# Side-chain replacements in a nanobody against a DUF1573 protein

The target was a protein containing DUF1573, a domain of unknown function, and the sequence used here may cover only one domain of it. The site consisted mostly of proline-rich loops, with a short helical stretch and several charged side chains among them.

Target sequence: MKYFLAFIAVATFIGCDYADKTPPGTPLIPKEAFDSTKFTTIEWIDSTKDYGKITEGQKLDVSFRFKNTGDKPLIIRTVRPGCGCTAAEPPKEPVAPGGEGLIKASFNSQGREGHNSKDIYIEANTKGTQNHKVHFDVEVEKGK

Starting nanobody (VHH): EVQLVESGGGLVQAGGSLRLSCVASGILTDDSLLAWYRQPPGNERDWVATIYRDSTFYADSVKGRFTVSRDNAKNTLYLQMNSLEPEDTATYYCWDVWNMIWGQGTLVTVSS

The predicted pose of the binder on its target:
């Protein structure tokens, strides 16, 4: 099967915002439920990952581990990829104190030959800041 | 220990309506954060709706068809489901978020 090289020259300078129906523009949990007495603490086990090399056309599954280090349920309210080439799913359930959770995302490498550096933005009920960022890199090779 | 018991599931034709109830054994307060989830056969549990005080939030797939409400005097959470579609077939669970407690579920089957 032949793959088209010209597909790669289109850098996504428009920023292909991808709206996933599972995490739509509507958050799972209302913002007003995040009063400071409900905040917990988070520790990112993985916040930056390098996935090495993949062949264009592959779907890359990425994940970032975190731990709830506080004494309240940890709720991921929103997960927003910085690029429409990435689809992300927030955890469907709160993470219990002492528990671990995952931020899961899927990267579509079609048309993305070369170095890809992608951010995912997370909002959670966490002390200090409610806004977090995780990052991955991947090199997309043509036709391999 | 707080327990949640769902009821009101059953078989309904497409286009029909059902009202689900979730009775809490503990006292629901203004601070309670309550949600409905559903698990379609062979699939993972999906978020349906959330209620906190007077604020309600819905998944796009049910928005405009489902209404979540609560009656703290009866310690009960409700889900009114209108214009049901076969894709709404699932076991429906209520969830007490802050206490991390699920109910046992009630099955809704929507026939075409």
């Amino acid at each position: 099967m032949k793959y088209f090289l010209a597909f790669i020259a289109v850098a996504t300078f428009i920023g292909c915002d991808y709206a996933d129906k599972t995490p739509p523009g509507t958050p799972l949990i209302p913002k007003e439920a995040f009063d400071s007495t409900k905040f917990t603490t988070i520790e990112w086990i993985d916040s930056t990952k390098d996935y090495g090399k993949i062949t264009e056309g592959q779907k890359l599954d990425v994940s970032f581990r975190f731990k709830n280090t506080g004494d309240k349920p940890l709720i991921i309210r929103t997960v927003r990829p910085g690029c429409g080439c990435t689809a992300a799913e927030p955890p469907k359930e709160p993470v219990a104190p002492g528990g671990e959770g995952l931020i899961k995302a899927s990267f579509n490498s079609q048309g993305r030959e070369g170095h890809n550096s992608k951010d995912i933005y997370i909002e959670a009920n966490t002390k200090g800041t409610q806004n977090h960022k995780v990052h991955f890199d991947v090199e997309v090779e043509k036709g391999k | 220990e707080v327990q949640l018991v769902e009821s009101g599931g059953g078989l309904v034709q497409a286009g029909g309506s059902l009202r689900l109830s979730c009775v809490a054994s503990g006292i629901l307060t203004d601070d309670s954060l309550l949600a409905w989830y559903r698990q379609p056969p062979g699939n993972e549990r999906d978020w349906v709706a959330t209620i906190y005080r007077d604020s309600t939030f819905y998944a796009d797939s049910v928005k405009g068809r489902f209404t979540v409400s609560r009656d703290n005097a009866k310690n009960t959470l409700y889900l009114q489901m209108n214009s049901l579609e076969p894709e709404d077939t699932a076991t429906y669970y209520c969830w007490d978020v802050w206490n991390m407690i699920w109910g046992q579920g009630t099955l809704v089957t929507v026939s075409s």

All structures and binding effects described here came from computational prediction, with no laboratory measurement behind them. Residues are numbered sequentially along each chain, so the nanobody numbers follow no antibody scheme.

In the starting model, the binder's CDR2 lay along the target's T26 to A33 stretch, with CDR1 beside it. CDR3 reached target K38, P73, I75 and P94, while framework residues met target K92 and E93. A script chose the replacements, and each candidate was built from and compared with the template, meaning the best design up to that point.

## CDR1 and CDR2 along the target's T26 to A33 stretch

The first candidate carried L33→W in CDR1, and honestly, it looked like a step backward in predicted binding. The leucine had rested against target I29 and A33, whereas the tryptophan version could not be placed on the target with any confidence. An indole is much larger than a leucine side chain, so lack of room was a reasonable guess, although there was no reliable structure to confirm it. L33 stayed.

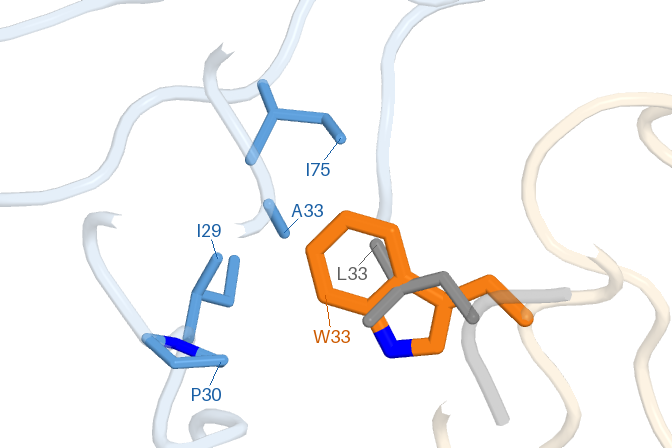
Binder L33→W near target I29, P30, A33 and I75, with the old side chain in gray, the new one in orange and target residues in blue. These views use one predicted model apiece and draw its polar contacts as dashes; the text goes by what most predictions agree on, which may be fewer bonds.

With Y58→L in CDR2, the candidate was predicted to match the template. The tyrosine had only grazed target T26, and the leucine did the same. Swapping an aromatic ring for an aliphatic branch apparently mattered little at the rim of the interface, and the template was unchanged.

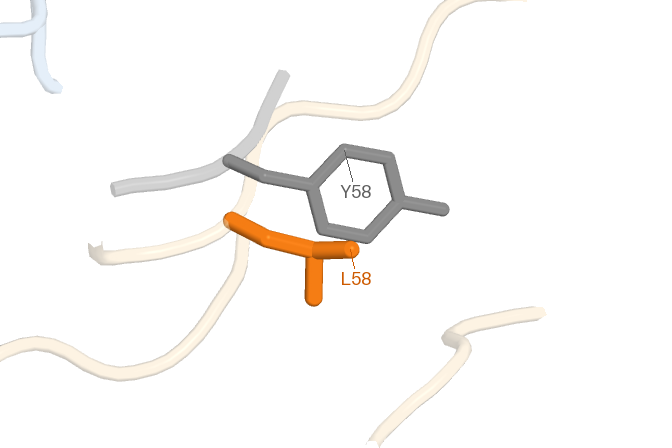
Binder Y58→L, with no target residue close enough to be drawn.

When the same position underwent Y58→Q, the complex was expected to form about as readily as before. The polar glutamine gave up even the faint touch on target T26, and the salt bridge from binder R45 to target E93 also disappeared. Together, the two replacements suggested that position 58 contributed little. Y58 was kept.

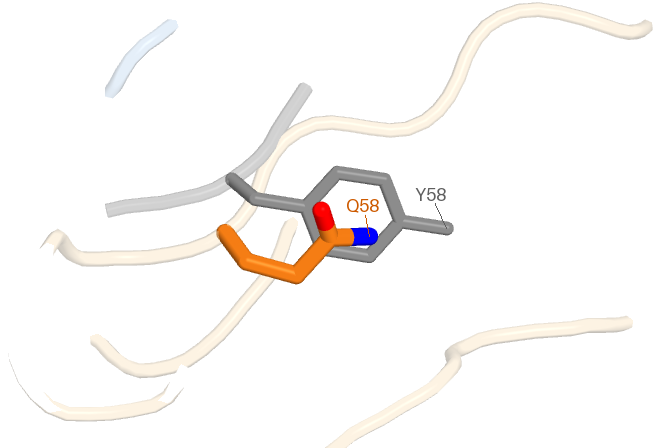
Binder Y58→Q, with no target residue near enough to appear.

Next came F57→V in CDR2, which looked like an improvement in the model. The phenylalanine had contacted target T26 and P30, while the valine sat against I29 and P30. Binder T50 also gained contact with target I29, and binder D60 formed a hydrogen bond to target T26, though the salt bridge from binder D31 to target K38 was lost.

A compact branched side chain may have let this face of the nanobody settle more snugly against the nonpolar isoleucine and proline. This candidate became the template.

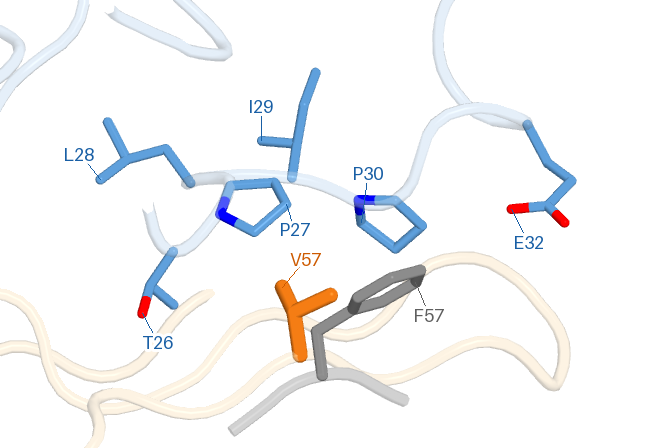
Binder F57→V beside the target stretch from T26 to P30, along with E32.

## CDR3 at target K38, P73 and I75

The W98→F replacement in CDR3 was predicted to underperform the template. Tryptophan had spanned target K38, P73 and I75, but phenylalanine reached only K38. Binder W95 also lost its contact with target E93. Both side chains are aromatic, so the likely difference was reach: the fused rings could cover the lysine and the nonpolar residues nearby, and the smaller ring could not. W98 stayed.

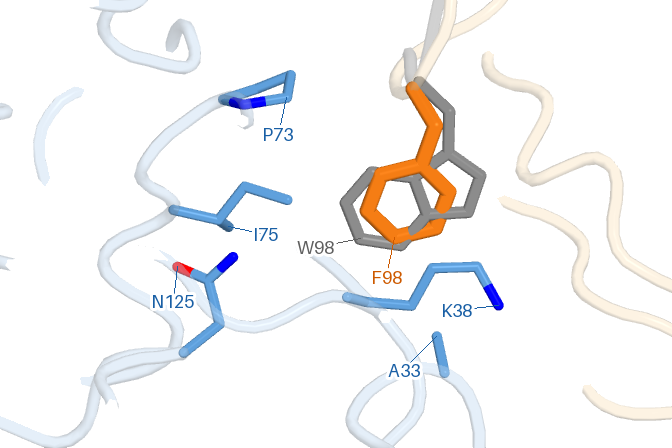
Binder W98→F among target A33, K38, P73, I75 and N125.

## CDR2 around target L28 to E32, and its CDR3 partner

After Y52→V in CDR2, the complex was expected to form as readily as the template's. Tyrosine had contacted target P30, E32 and A33, and valine retained P30 and A33. Binder R53 picked up a hydrogen bond to the backbone of target E32 and a salt bridge with target D35, while binder W98 reached target A33.

On the other side, binder T50 and V57 lost target I29, and binder D46 lost its salt bridge with target K92. The gains and losses may simply have cancelled, and Y52 was retained.

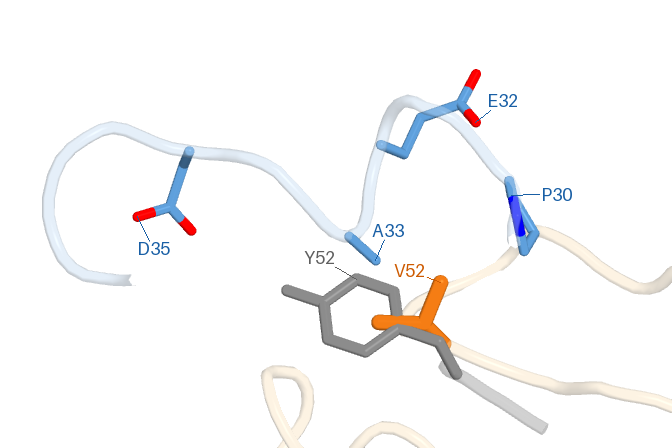
Binder Y52→V next to target P30, E32, A33 and D35.

The T50→I mutant, also in CDR2, honestly looked like a step backward in the prediction. Threonine had hydrogen-bonded to the backbone of target L28 and leaned on I29, while isoleucine only brushed I29 and P30. Neighboring contacts went too: binder Y52 lost target P30, V57 lost target I29, and D60 lost its hydrogen bond to target T26.

The return of the binder D31 salt bridge with target K38, and a contact between binder W98 and target A33, did not compensate. Isoleucine is bulkier than threonine and has no hydroxyl, which probably made it a poor fit so close to the target's backbone. T50 stayed.

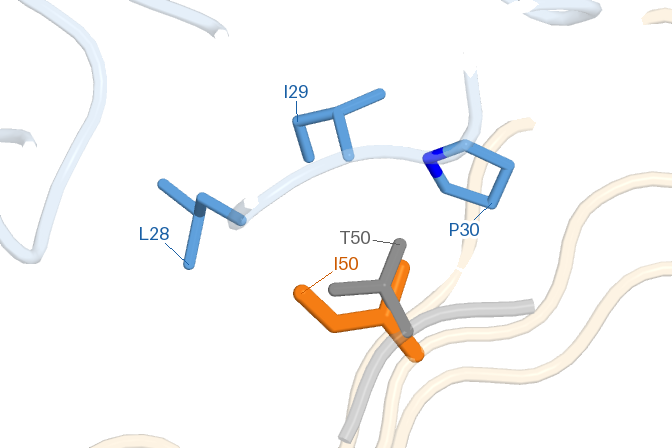
Binder T50→I facing target L28, I29 and P30.

The pair S55→F in CDR2 and W95→H in CDR3 was predicted to outperform the template. Serine had touched target P30 and hydrogen-bonded to E32, and phenylalanine traded that bond for nonpolar contact with I29 and P30. At binder position 95, tryptophan had covered target E93 and P94, whereas histidine just skimmed P94.

Elsewhere, binder D31 regained its salt bridge with target K38, W47 moved from target T26 to K92, and V57 reached target T26. Binder L33 lost target A33, and D46 lost its salt bridge with target K92. Aromatic rings often sit well against proline, which made F55 a plausible contributor, but neither replacement was tested alone. Both entered the template.

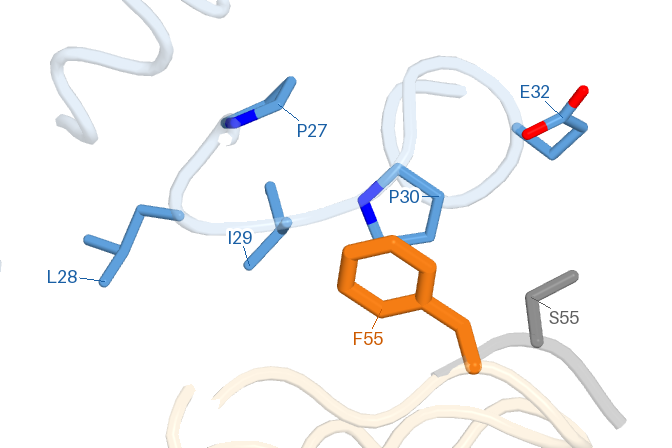
Binder S55→F beside target P27, L28, I29, P30 and E32.

## CDR1 and the residues facing the target's short helix

With the binder's own L28→I in CDR1, the complex was expected to form just as readily. Neither side chain made lasting contact with the target, so this conservative swap had little to act on. It was not adopted.

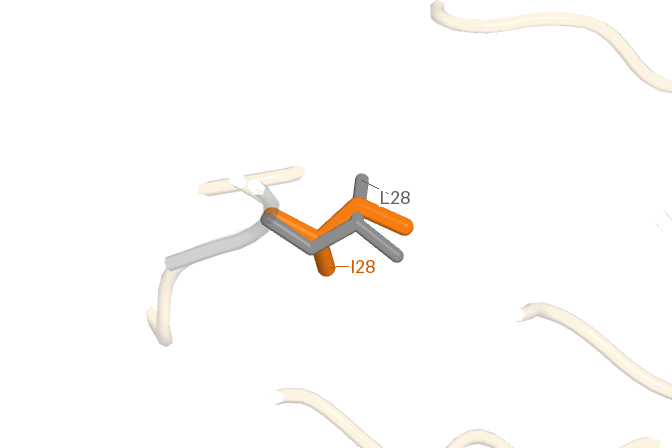
Binder L28→I, with no target residue within drawing distance.

A candidate combining F55→M in CDR2 with W98→R in CDR3 looked like a step backward in modelled binding. Methionine touched target P30 and E32, where phenylalanine had touched I29 and P30. W98 had covered target A33, F34, K38, P73 and I75 in this template. Arginine kept only K38 and a hydrogen bond to the backbone of A33, and it placed a positive charge beside that lysine.

The binder also shifted on the target. Its L33 reached target A33 and F34, and its D46 bridged to target K92 again, but its Y52 and V57 lost target P30 and T26, respectively. Charge repulsion and lost nonpolar coverage at position 98 were plausible causes, though the methionine could have contributed. Neither replacement was kept.

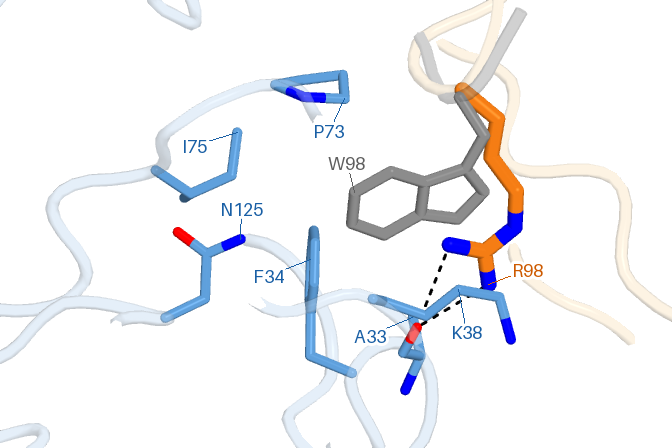
Binder W98→R among target A33, F34, K38, P73, I75 and N125.

For T29→D in the binder's CDR1, the computed standing was level with the template. Neither residue engaged the target consistently, so the added negative charge apparently had no partner to attract or repel. T29 remained.

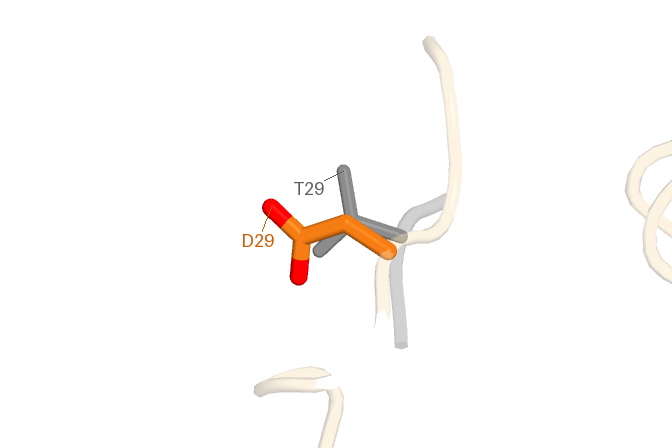
Binder T29→D, with no target residue close enough to be shown.

When CDR3 underwent W98→Q, the complex was expected to form far less readily. In place of tryptophan's broad contact with target A33, F34, K38, P73 and I75, the model offered no trustworthy binding arrangement at all. Glutamine is neutral, so repulsion could not explain this result. What it shared with phenylalanine and arginine was the absence of the wide indole surface, which pointed to that surface as the requirement. W98 stayed.

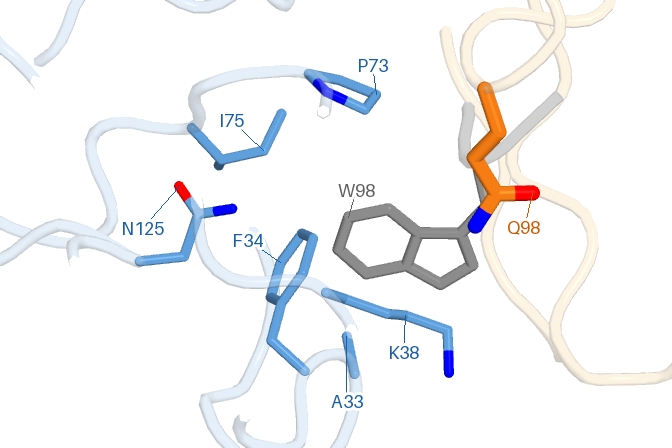
Binder W98→Q with target A33, F34, K38, P73, I75 and N125.

The L33→A mutant in CDR1 honestly looked like a wash in the prediction. Leucine had touched target I29, and alanine made no persistent contact. Binder T50 recovered its hydrogen bond to the backbone of target L28, which this template had lacked, while binder W47 lost target K92. Taken with the tryptophan result, this suggested that position 33 tolerated losing bulk better than gaining it. The leucine was kept.

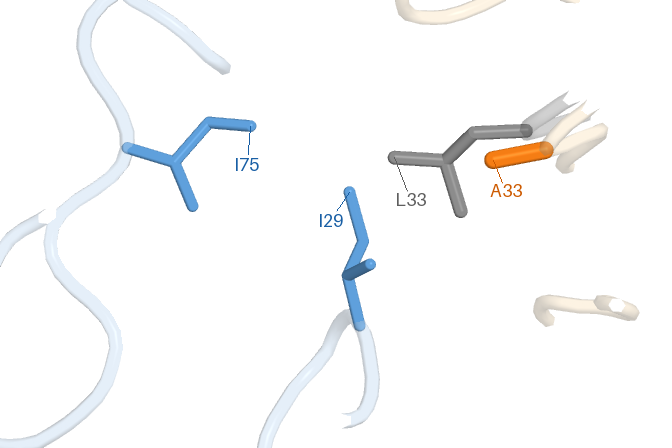
Binder L33→A near target I29 and I75.

## The CDR2 turn and its neighbors in CDR1 and CDR3

With T56→P in CDR2, the candidate was predicted to outperform the template. Neither threonine nor proline held a contact with the target, so the interface changes were indirect. Binder L33 regained target A33, T50 regained its hydrogen bond to the backbone of target L28, and W47 moved from target K92 back to T26. Binder V57 lost target T26, and W98 lost target A33.

Proline restricts the backbone and may have steadied the loop between F55 and V57, but the contacts alone did not explain the gain. P56 joined the template.

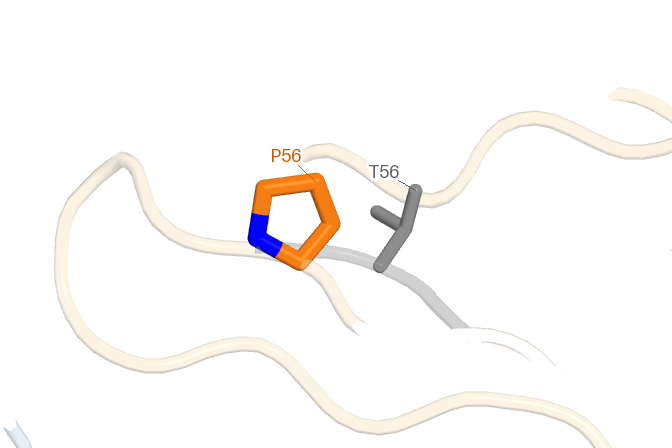
Binder T56→P, with no target residue near enough to be drawn.

Given both D31→R in CDR1 and Y52→L in CDR2, the complex was expected to form about as readily as the template's. The aspartate had formed a salt bridge with target K38 while sitting near the like-charged D35, and arginine engaged neither. Leucine kept the tyrosine's contacts with target E32 and A33 but lost P30. The aspartate's attraction and repulsion may have roughly balanced, although opposing effects of the two replacements could not be excluded. Neither was carried forward.

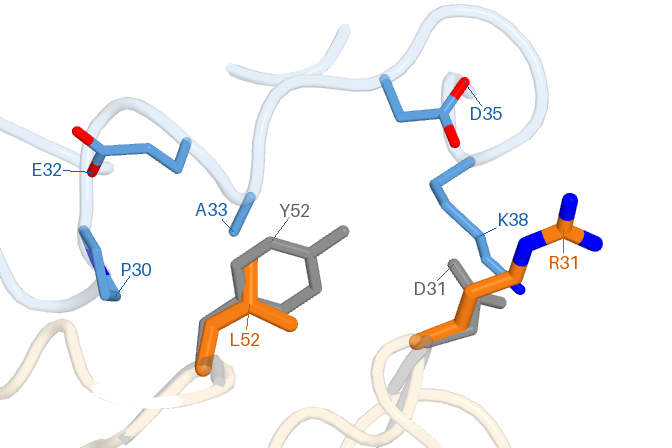
Binder Y52→L and D31→R near target P30, E32, A33, D35 and K38.

The binder's T29→D came up again, now alongside P56, and it looked like a wash in the model. As before, both side chains stayed clear of any regular target contact, and the template was unchanged.

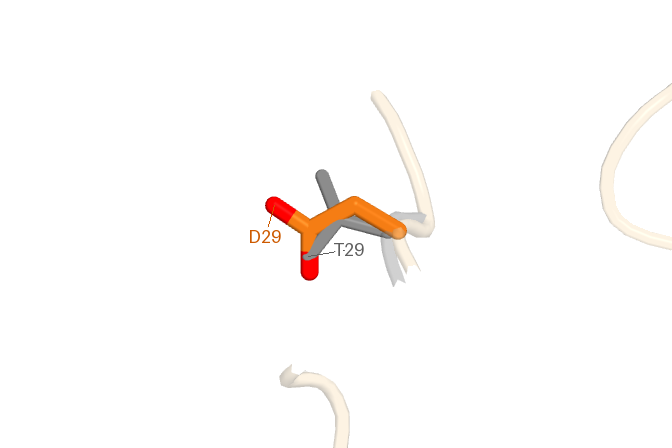
Binder T29→D, again with no target residue close enough to appear.

The combination F55→S and H95→W, which restored the starting residues at both positions, was predicted to underperform the template by a wide margin. Phenylalanine had rested on target P30 and E32, while serine kept P30 and recovered its hydrogen bond to E32. Histidine had settled against target P94, which the larger tryptophan only grazed.

These modest contact changes did not fully account for so large a drop. The result supported F55 and H95 as a pair without showing which mattered more, and both stayed.

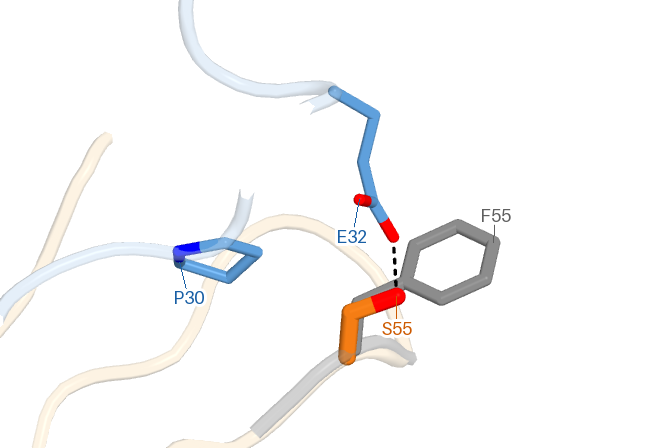
Binder F55→S beside target P30 and E32.

## The whole interface

The best design overall carried S55→F, T56→P, F57→V and W95→H. It was predicted to bind far better than the starting nanobody, and its interface was modelled with confidence.

Final nanobody: EVQLVESGGGLVQAGGSLRLSCVASGILTDDSLLAWYRQPPGNERDWVATIYRDFPVYADSVKGRFTVSRDNAKNTLYLQMNSLEPEDTATYYCHDVWNMIWGQGTLVTVSS

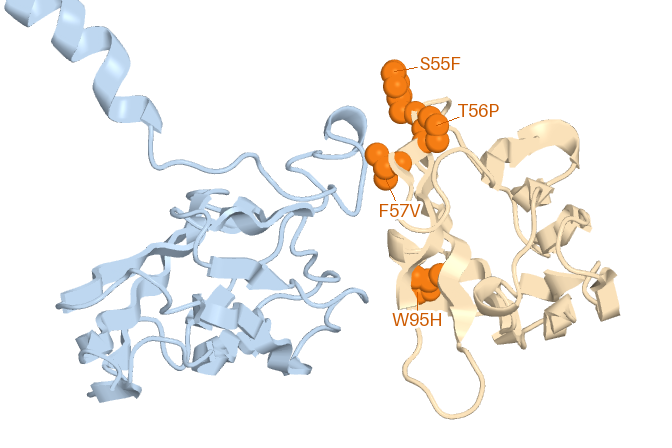
The whole final complex, with the target in pale blue, the binder in pale orange and the side chains that differ from the start as orange spheres.

## What the target asked of a binder

Most clearly, the predictions favored tryptophan at binder position 98, lying across target K38, P73 and I75. Along target L28 to E32, they favored a small hydroxyl-bearing threonine at binder position 50, a compact valine at 57 and a proline at 56 in the loop behind. They also favored phenylalanine at binder position 55, over target P30, together with histidine at 95, against target P94.

Binder Y37 and R45 met target K92 and E93 in the final model, and W47, M100 and W102 added further contact, but none of these was varied. Binder positions 28, 29 and 58 seemed indifferent to the replacements tried, and 52 accepted smaller hydrophobic residues. The things to avoid, according to the predictions, were a large ring at binder position 33, a bulkier nonpolar residue at 50, a return to serine and tryptophan together at 55 and 95, and a smaller, polar or positively charged substitute for W98.